# Docking a Two-Helix Minibinder on an Arginine-Rich Enzyme Surface

Our target was a bacterial holo-[acyl-carrier-protein] synthase, the enzyme that attaches the phosphopantetheine arm to acyl carrier protein. The binder was a small protein with two helices that met the target. Everything you will hear about, shapes and outcomes alike, came out of a computer; none of these binders was made or tested.

Target sequence: MAVYGIGIDLVRVDRIGAGLQRWGARFLDRLFTPQEQQACSAKAAQVPCLAMRFAAKEAFAKALGTGIRAPLHWRDMEVRNDAAGRPYVVLSQRARRFVEERGVRSWHVSLTDDGLYGAAVVVLEGDPTDSSRTSDPHVTDGEEAEHHAPGNRLGNG

Starting binder sequence: GIVVVDIDLTGKELSEQDILFEVIYAFFDAVDDPDSDEVENAMYDAYLALVRGADYVRTVLDR

A model of the two together, with the target as the first chain:
């Protein structure tokens, strides 16, 4: 089992706050599952909680190299916490099939914030030479990401 | 009906994250369907075009 990909993202808390202020629940419904909204609404620091989850979803998509598009949309990813408070990502059925078909077997996430920014790192584990490795138009499509370089450039950012 | 989302960043120097939020805000104002693959894919495509150097992107959706 090898590292399939790594993604990192840093999100300004005030960007999430501005969206929430302008559009309220509609903003949340587009980007977060009901479970995520409920978990963050109970916290004194609601907006940093949301920013970290947004960062996690961005980081996951960066690690995978596909971007946030079907079948890996915002609400196809859900950040949860275990009993010890450690974060983990649950994928919808379609998103799970999608990542597994690409050779991803497991993933890990870590979150932090300083009140001004929320941050996440995602590590995907798997074998890109697995039987699910078919040519992905996103990987070979020069326009979509210029897969020769864009993933690395996004990492430099 | 036909929905048009115009995003014009001409003359602005924005980080990729700022571009992302401009795209999210623009699509949010124009389209109210959070579960549409078509809409979410179009949003991502607009984002990519702007990150790759486009100053202006028009998206047309049949909603």
């Amino acid at each position: 089992m090898a590292v399939y990909g790594i993604g990192i993202d840093l999100v300004r808390v005030d960007r999430i706050g501005a969206g929430l202020q302008r559009w309220g629940a509609r903003f949340l419904d587009r980007l977060f599952t009901p479970q995520e909204q409920q978990a963050c609404s109970a916290k004194a620091a609601q907006v940093p909680c949301l920013a970290m989850r947004f960062a996690a979803k961005e980081a996951f998509a960066k690690a995978l190299g596909t971007g946030i598009r079907a079948p890996l949309h915002w609400r196809d990813m859900e950040v949860r916490n275990d009993a010890a408070g450690r974060p983990y990502v649950v994928l919808s059925q379609r998103a799970r099939r999608f990542v597994e078909e690409r050779g991803v077997r497991s993933w890990h996430v870590s979150l932090t914030d300083d009140g001004l920014y929320g941050a996440a790192v995602v590590v995907l584990e798997g074998d890109p030479t697995d039987s699910s490795r078919t040519s992905d138009p996103h990987v070979t499509d020069g326009e979509e990401a210029e897969h020769h370089a864009p993933g690395n450039r996004l990492g430099n950012g | 009906g036909i929905v048009v989302v115009d995003i014009d960043l001409t003359g602005k120097e924005l980080s990729e994250q700022d571009i992302l939020f401009e795209v999210i805000y623009a699509f949010f104002d124009a389209v109210d369907d959070p579960d549409s693959d078509e809409v979410e894919n179009a949003m991502y495509d607009a984002y990519l075009a702007l990150v790759r150097g486009a100053d202006y992107v028009r998206t047309v959706l049949d909603r």

## How the starting design sat

The target surface was rich in arginine, with aromatic residues set among the charges. The binder's first helix laid Leu20, Phe21, Ile24, Tyr25 and Phe28 against it. Phe21 packed on target Val11, Arg15, Ile16 and Phe54, while Phe28 covered target Trp23, Arg26, Phe27 and Arg30.

Around that greasy strip sat acids. Binder Asp18 paired with target Arg12 and Arg15, Asp32 with Arg26, and Asp35 with Arg75. On the second helix, Asp37 paired with target Arg94 and Asp45 with Arg69, while Tyr44 packed on Gly67 and Arg69.

Each variant was compared with the working design, meaning the best one so far, and replaced it only if it was predicted to be better.

## The greasy strip on the first helix

In terms of binding, F21G + Y25D was predicted to be neither a gain nor a loss relative to the working design, which stayed as it was. Phe21 had packed on target Val11, Arg15, Ile16 and Phe54; Gly21 only grazed Trp23 and Phe27. Tyr25 had bonded to the backbone of target Arg15, whereas Asp25 formed a salt bridge with Arg26 and still packed on Trp23. The whole binder also shifted. The new charge pair may have offset the lost packing, though the shift makes that hard to judge.

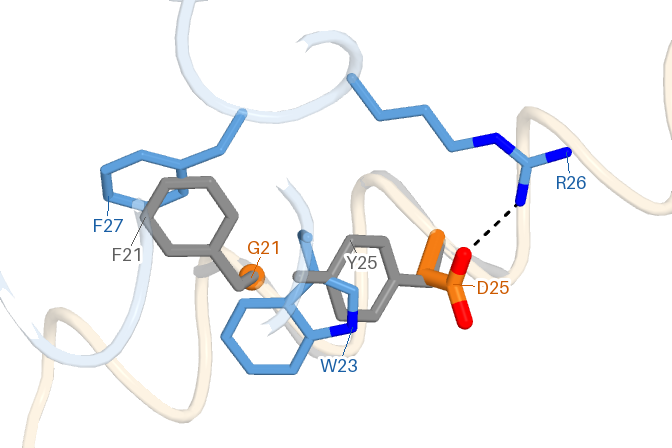
Close-up of F21G + Y25D, with the old binder laid onto the new pose: old side chains gray, new ones orange, and target Trp23, Arg26 and Phe27 blue. In every panel, a dashed line is a polar contact in that particular model; only those that persist from model to model count as bonds in the text.

Next entry, L20F + F28E + D37S: a predicted regression from the working design, so it was set aside. Phe20 kept target Glu58 but exchanged Phe54 for Trp74. Glu28 gained salt bridges with target Arg26 and Arg30, yet lost Phe28's packing on Phe27 and Arg30. Ser37 gave up the salt bridge with target Arg94 and most of the contact with Ala70 and His73. Serine carries no charge to offer an arginine, which may have contributed, but the three mutations were never separated.

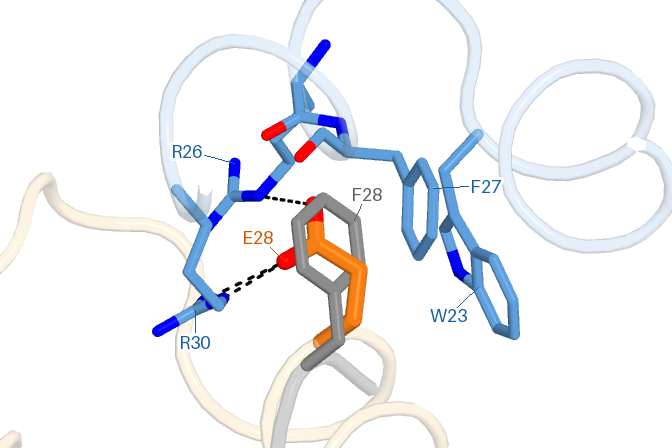
Close-up of F28E, with target Trp23, Arg26, Phe27 and Arg30.

For the binder carrying L20A + F21Y + E40D, association with the target was predicted to be strongly disfavored, and the working design stood. Ala20 had no steady contact where Leu20 had packed on target Phe54 and Glu58. Tyr21 kept only Arg15 from Phe21's set of partners. Asp40 did gain a hydrogen bond to target His73, but the pose moved, and binder Asp18 and Asp35 lost their pairings with Arg12 and Arg75. Alanine's small size probably cost some nonpolar contact.

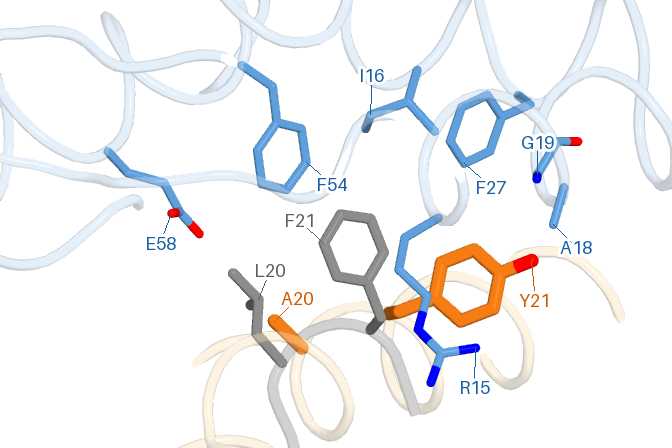
Close-up of L20A + F21Y, with target Arg15, Ile16, Ala18, Gly19, Phe27, Phe54 and Glu58.

## Polar contacts at the edges, and position 28

Annotation for Q17N + N41D + R52K: predicted affinity-enhancing. This became the working design. Asn17 kept the hydrogen bond to the backbone of target Leu10 but lost Gln17's bond to the Arg12 backbone and its packing on Val11. Asp41 kept Asn41's bond to the Ala70 backbone, added one to His73, and packed on Arg69. Position 52 had no steady contact before or after. A negative charge beside target Arg69 is a plausible source of the gain, though not an isolated one.

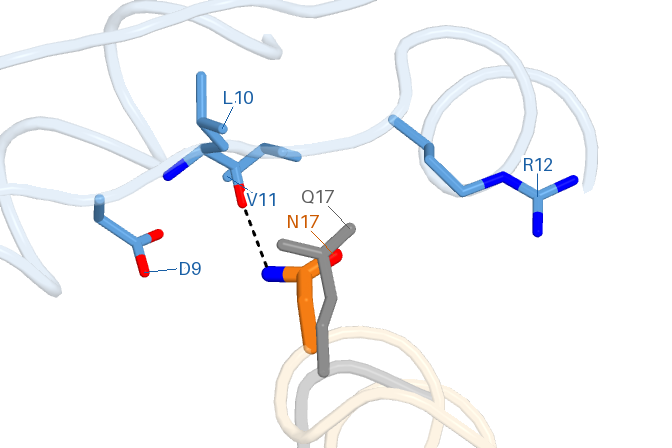
Close-up of Q17N, with target Asp9, Leu10, Val11 and Arg12.

The F28M + Y56K variant, modelled in complex with the target, was seemingly a stronger binder, and it was carried forward. Met28 packed on the same target residues as Phe28 had, Trp23, Arg26, Phe27 and Arg30, and its backbone now bonded to Arg26. Lys56, like Tyr56, touched nothing steadily. Methionine is nonpolar too, which may be why the packing survived, but the contacts don't show clearly why the prediction improved.

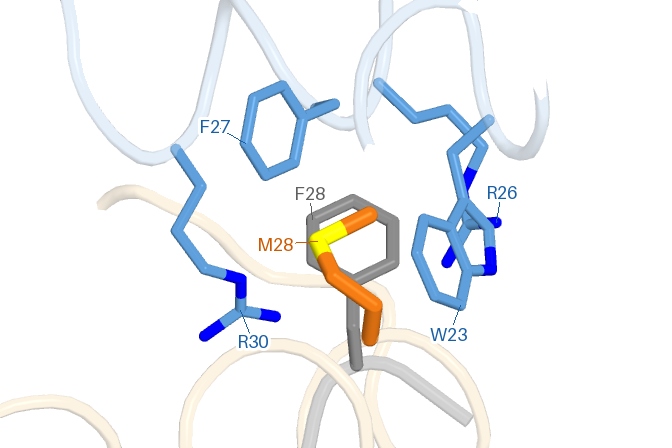
Close-up of F28M, with target Trp23, Arg26, Phe27 and Arg30.

## The loop between the helices, and nearby helix positions

In terms of binding, D33Y + D35E was predicted to be a large step backward from the working design, which was kept. That is puzzling on paper. Tyr33 packed on and hydrogen-bonded to target Arg30, which Asp33 had only grazed. Glu35 preserved Asp35's salt bridge with Arg75 and added packing. The one recorded loss was a hydrogen bond from binder Tyr25 to target Arg15. The contacts don't explain so large a drop.

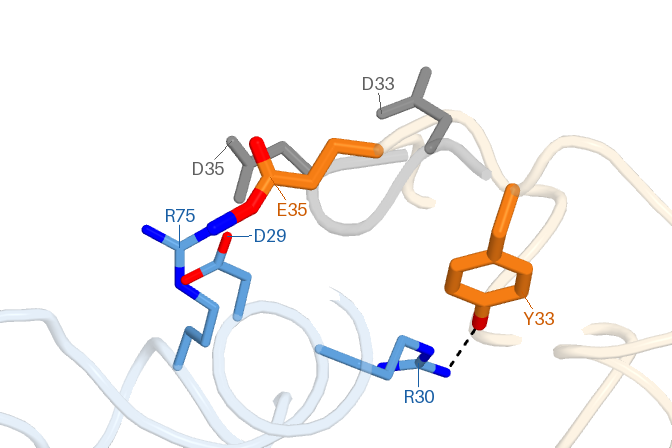
Close-up of D33Y + D35E, with target Asp29, Arg30 and Arg75.

Then the entry N17V + P34S + L48F: a large predicted regression, and no change to the working design. The modelling gave no trustworthy placement, so there were no new contacts to read. Before, Asn17 had bonded to target Asp9 and the Leu10 backbone, Pro34 had packed on Arg30, and Leu48 had lightly touched Arg69. Valine's side chain cannot form hydrogen bonds, which may have hurt at position 17, but the other two mutations could equally be involved.

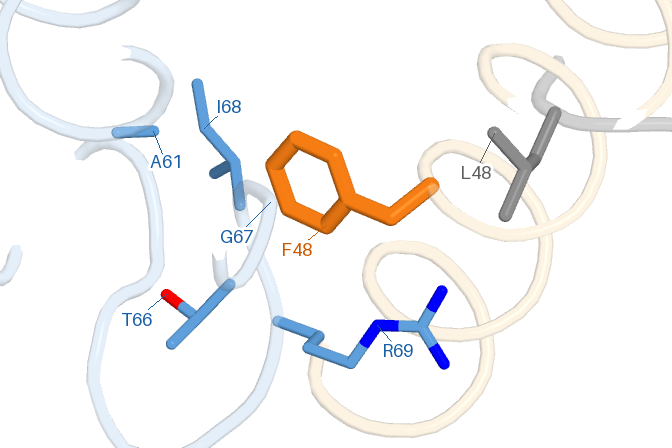
Close-up of L48F, with the variant laid onto the earlier design's pose, and target Ala61, Thr66, Gly67, Ile68 and Arg69.

For the binder carrying M28F + D41N, association with the target was predicted to be disfavored relative to the working design, so neither mutation was kept. Both positions went back to their starting residues. Phe28 retained all of Met28's packing and its backbone bond to target Arg26. Asn41 kept the bond to the Ala70 backbone but lost Asp41's packing on Arg69 and its bond to His73. The missing negative charge near Arg69 may be part of the cost, though the variant can't divide blame between the two.

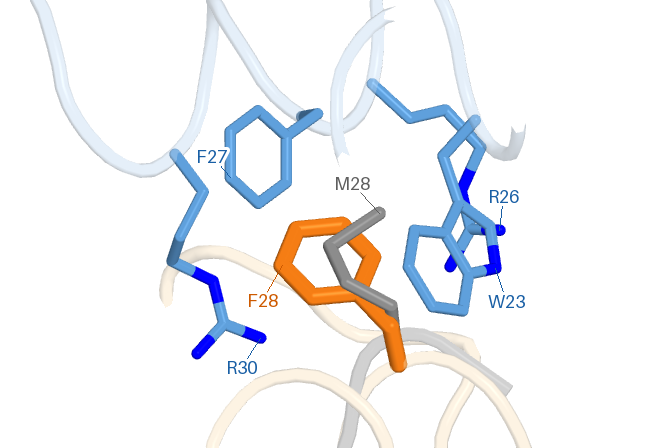
Close-up of M28F, with target Trp23, Arg26, Phe27 and Arg30.

Annotation for F27M + D33E + L48V: predicted strongly affinity-reducing. The working design stayed. Yet little changed at the mutated positions. Binder Met27 grazed target Arg30 just as binder Phe27 had, Glu33 lost Asp33's faint touch on Arg30, and Val48 still brushed Arg69. Binder Tyr25 again lost its hydrogen bond to the Arg15 side chain while packing on target Phe27. None of this accounts for the size of the fall.

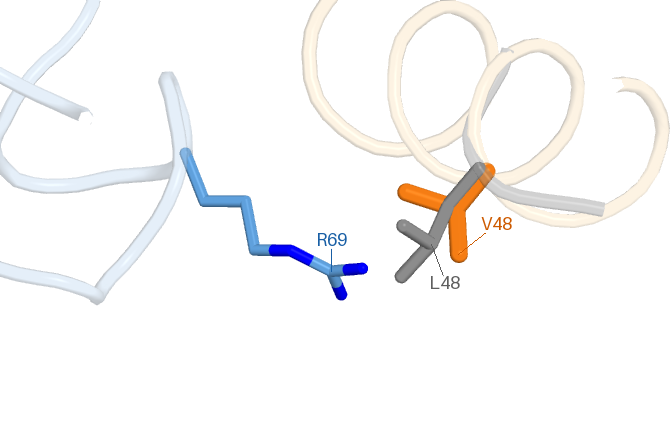
Close-up of L48V, with target Arg69.

## Around target Arg15 and His73

The N17M + E22K + Y25G variant, modelled in complex with the target, was seemingly a weaker binder, and it was not adopted. Met17 packed on target Val11 but lost Asn17's hydrogen bonds to Asp9 and the Leu10 backbone. Lys22 made no steady contact where Glu22 had paired with Arg15. Gly25 merely grazed Trp23, losing Tyr25's bonds to Arg15. A positive lysine is a poor match for a positive arginine, so E22K is one likely contributor among the three.

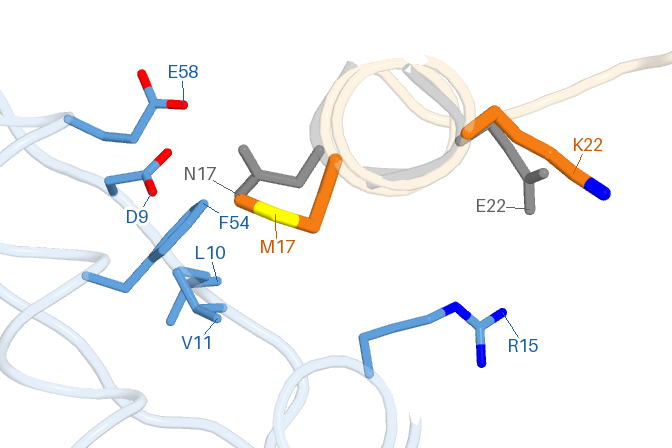
Close-up of N17M + E22K, with target Asp9, Leu10, Val11, Arg15, Phe54 and Glu58.

In terms of binding, N17S + E40G + K56Y was predicted to be an improvement over the working design, and it took that place. Ser17 only brushed target Leu10, without Asn17's hydrogen bonds. Gly40 gave up Glu40's salt bridge with Arg30 and its packing on His73. Tyr56, the starting residue restored, still had no steady contact. Elsewhere, binder Ile24 and Met43 now packed on target Trp74. That added nonpolar contact may have helped, but the mutated positions themselves don't explain the gain.

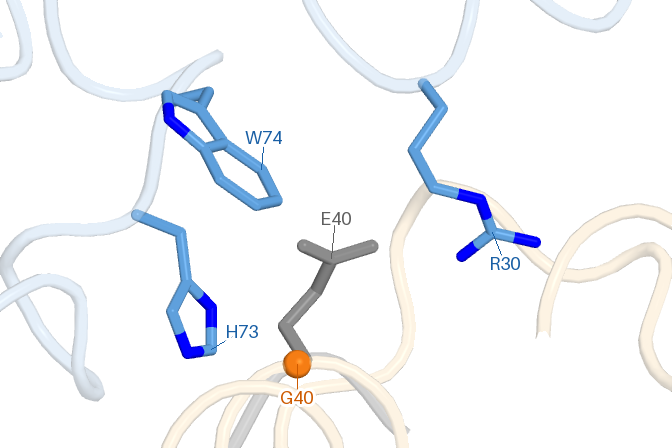
Close-up of E40G, with target Arg30, His73 and Trp74.

## Acids facing arginines

Next entry, M28F + V31L + D32E: a predicted regression from the working design, which was retained. Phe28 kept Met28's packing but lost the backbone bond to target Arg26. Leu31's backbone bonded to Arg26 instead of Arg30. Glu32 lost Asp32's salt bridge and packing with Arg26, leaving a backbone bond there. Binder Asp29 also let go of Trp23. Losing a charge pair is a reasonable suspect, even though glutamate is still an acid.

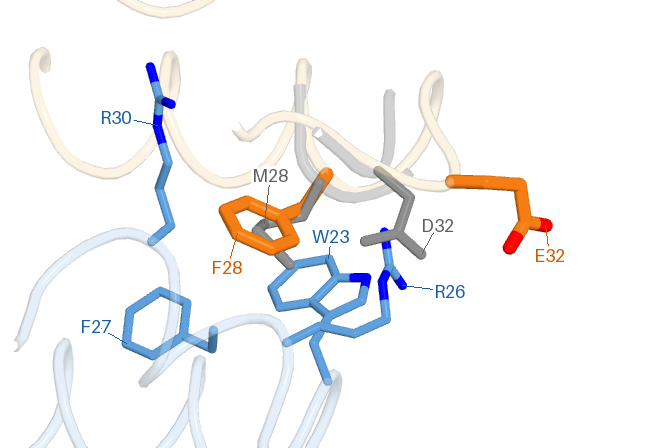
Close-up of M28F + D32E, with target Trp23, Arg26, Phe27 and Arg30.

For the binder carrying D18H + D32N, association with the target was predicted to be strongly disfavored, so the working design held. No dependable pose emerged. Previously, Asp18 had paired with target Arg12 and Arg15, and Asp32 with Arg26. Both mutations removed an acid that faced arginine, and that lost attraction probably mattered, though the share of each is unknown.

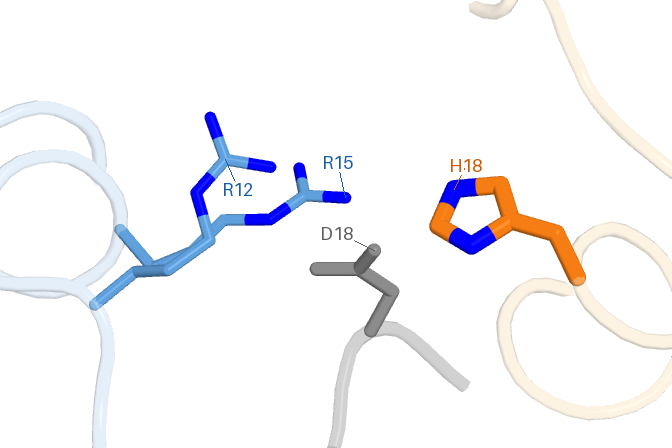
Close-up of D18H, with the variant laid onto the earlier design's pose, and target Arg12 and Arg15.

Annotation for Y25V + G40Q: predicted strongly affinity-reducing, and not carried forward. Val25 still packed on target Trp23 but lost Tyr25's contact with Phe27 and its bond to the Arg15 backbone. Gln40 packed on His73, which Gly40 had only touched. Binder Phe21 also left target Val11, Ile16 and Phe54 for Phe27. Valine is smaller than tyrosine and not aromatic, so it may have filled this spot poorly.

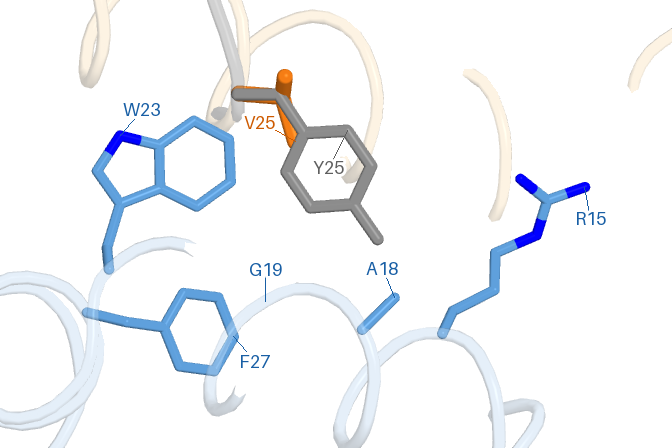
Close-up of Y25V, with target Arg15, Ala18, Gly19, Trp23 and Phe27.

The V31A + D32N + D37R variant, modelled in complex with the target, was seemingly a weaker binder, and the working design remained. Ala31 kept Val31's backbone bond to target Arg30. Asn32 bonded to Arg26 without Asp32's salt bridge or packing. Arg37 still packed on Ala70 and His73, but it sat near Arg94, where Asp37 had formed a salt bridge. Like charges repel, which probably counted against it.

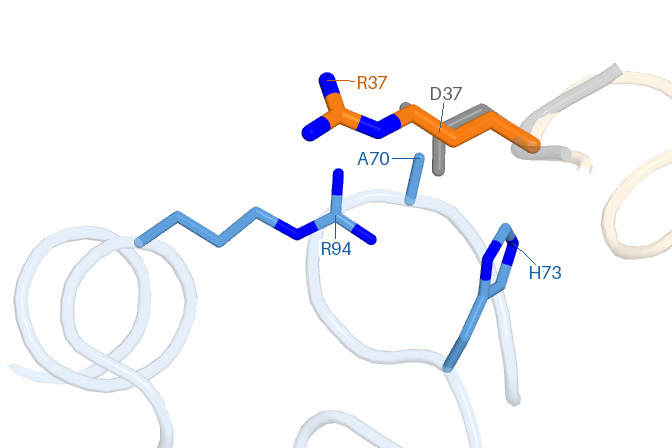
Close-up of D37R, with target Ala70, His73 and Arg94.

## The greasy strip again, and its neighbors

In terms of binding, L20A + F21L + Y25F was predicted to be neither a gain nor a loss relative to the working design, which was left unchanged. Ala20 only grazed target Phe54 and Glu58 and lost Trp74. Leu21 kept Arg15, Ile16 and Phe54 but not Val11. Phe25 lost Tyr25's bond to the Arg15 backbone, yet packed on Arg15, Gly19, Trp23 and Phe27. That broader aromatic packing may have balanced the losses.

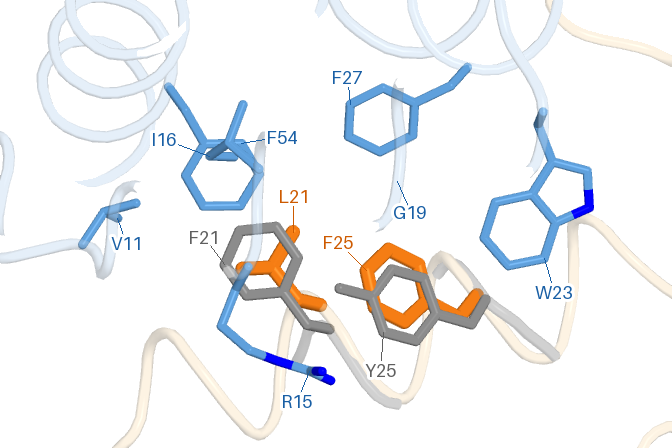
Close-up of F21L + Y25F, with target Val11, Arg15, Ile16, Gly19, Trp23, Phe27 and Phe54.

Then the entry V31L + P34D + M43I: no predicted change from the working design, so nothing was adopted. Leu31's backbone bond moved from target Arg30 to Arg26, while Asp34's backbone bonded to Arg30, which Pro34 had barely met. Ile43 packed on Arg30 and Trp74 just as Met43 had. Binder Asp32 lost its salt bridge with Arg26, but neighboring Asp33 gained one. Keeping an acid paired with that arginine may explain the even result.

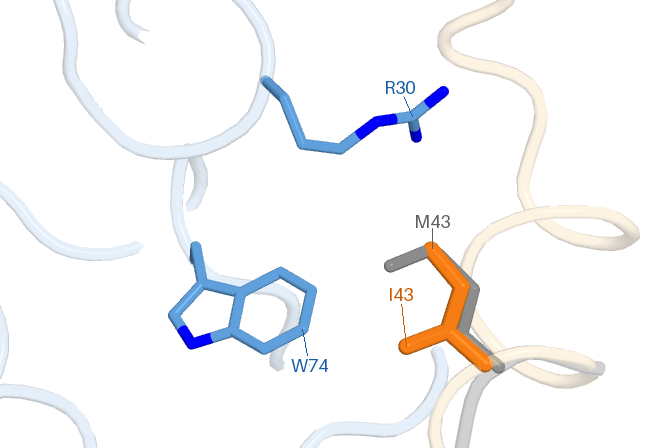
Close-up of M43I, with target Arg30 and Trp74.

For the binder carrying F21A + D32E + Y44F, association with the target was predicted to be strongly disfavored, and the working design stayed. Again the modelled placement could not be trusted. Phe21 had packed on target Val11, Arg15, Ile16 and Phe54, Asp32 had paired with Arg26, and Tyr44 had packed on Gly67, Ile68 and Arg69. Alanine offers much less nonpolar surface than phenylalanine, a possible factor, but the mutations can't be told apart.

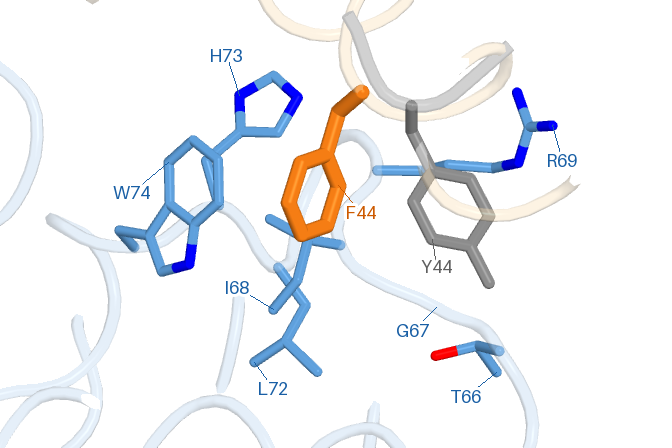
Close-up of Y44F, with the variant laid onto the earlier design's pose, and target Thr66, Gly67, Ile68, Arg69, Leu72, His73 and Trp74.

Annotation for D29K + D37K + L48N: predicted strongly affinity-reducing, and not kept. Lys29 barely met target Arg22 and Trp23, where Asp29 had formed a salt bridge and a hydrogen bond. Lys37 packed on His73 but lost Asp37's salt bridge with Arg94. Asn48 lost Leu48's light touch on Arg69. Swapping two acids for lysines beside arginines probably turned attraction into repulsion.

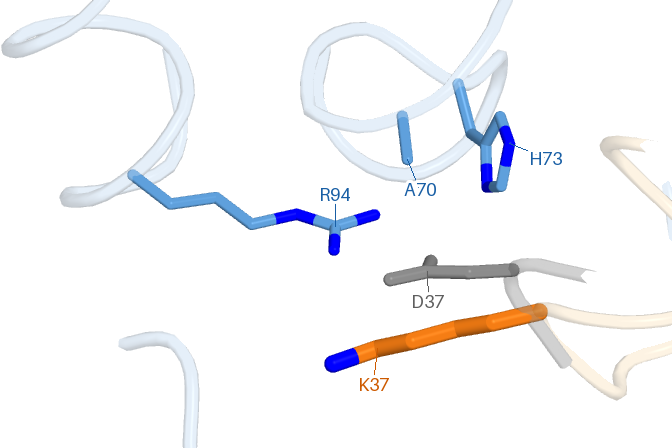
Close-up of D37K, with target Ala70, His73 and Arg94.

## The design that came out on top

The overall best was the variant that brought in N17S + E40G + K56Y on top of the earlier gains. It was predicted to bind far better than the starting design, from which it differed by Ser17, Met28, Gly40, Asp41 and Lys52.

Final binder sequence: GIVVVDIDLTGKELSESDILFEVIYAFMDAVDDPDSDEVGDAMYDAYLALVKGADYVRTVLDR

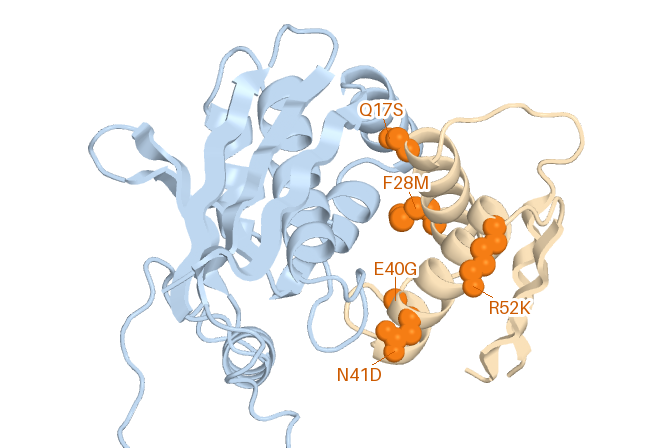
The whole final complex, with the target pale blue, the binder pale orange, and side chains that differ from the start shown as orange spheres.

## What this target wants from a binder

Above all, the predictions favor acids facing the target's arginines. Asp18, Glu22, Asp29, Asp32, Asp35, Asp37 and Asp45 all held salt bridges in the final model, and Asp41 packed on Arg69. Every variant that replaced the acid at 18, 22, 29 or 37 was predicted to be worse, as was the one that returned 41 to asparagine. Lysine or arginine at these places is the clearest thing to avoid. At 32, aspartate looked safer than asparagine or glutamate. All these changes came in company, so the pattern is firmer than any single position.

Between the acids, the predictions favor a nonpolar strip. Position 28 suited methionine better than phenylalanine or glutamate, and 43 accepted methionine or isoleucine. Position 25 seemed to want an aromatic: phenylalanine was tolerated, while valine and glycine appeared in weaker variants, although aspartate broke even in a shifted pose. Positions 20 and 21 gave mixed results. Leucine and phenylalanine remain sensible there, but not proven necessities.

Position 17 leaned toward small and polar, with valine and methionine both in losing company. Position 40 could be glycine. Changes at 33, 44 and 48 appeared only in variants predicted to be much worse, apart from the reasons we could see, so leaving those residues alone is the cautious reading.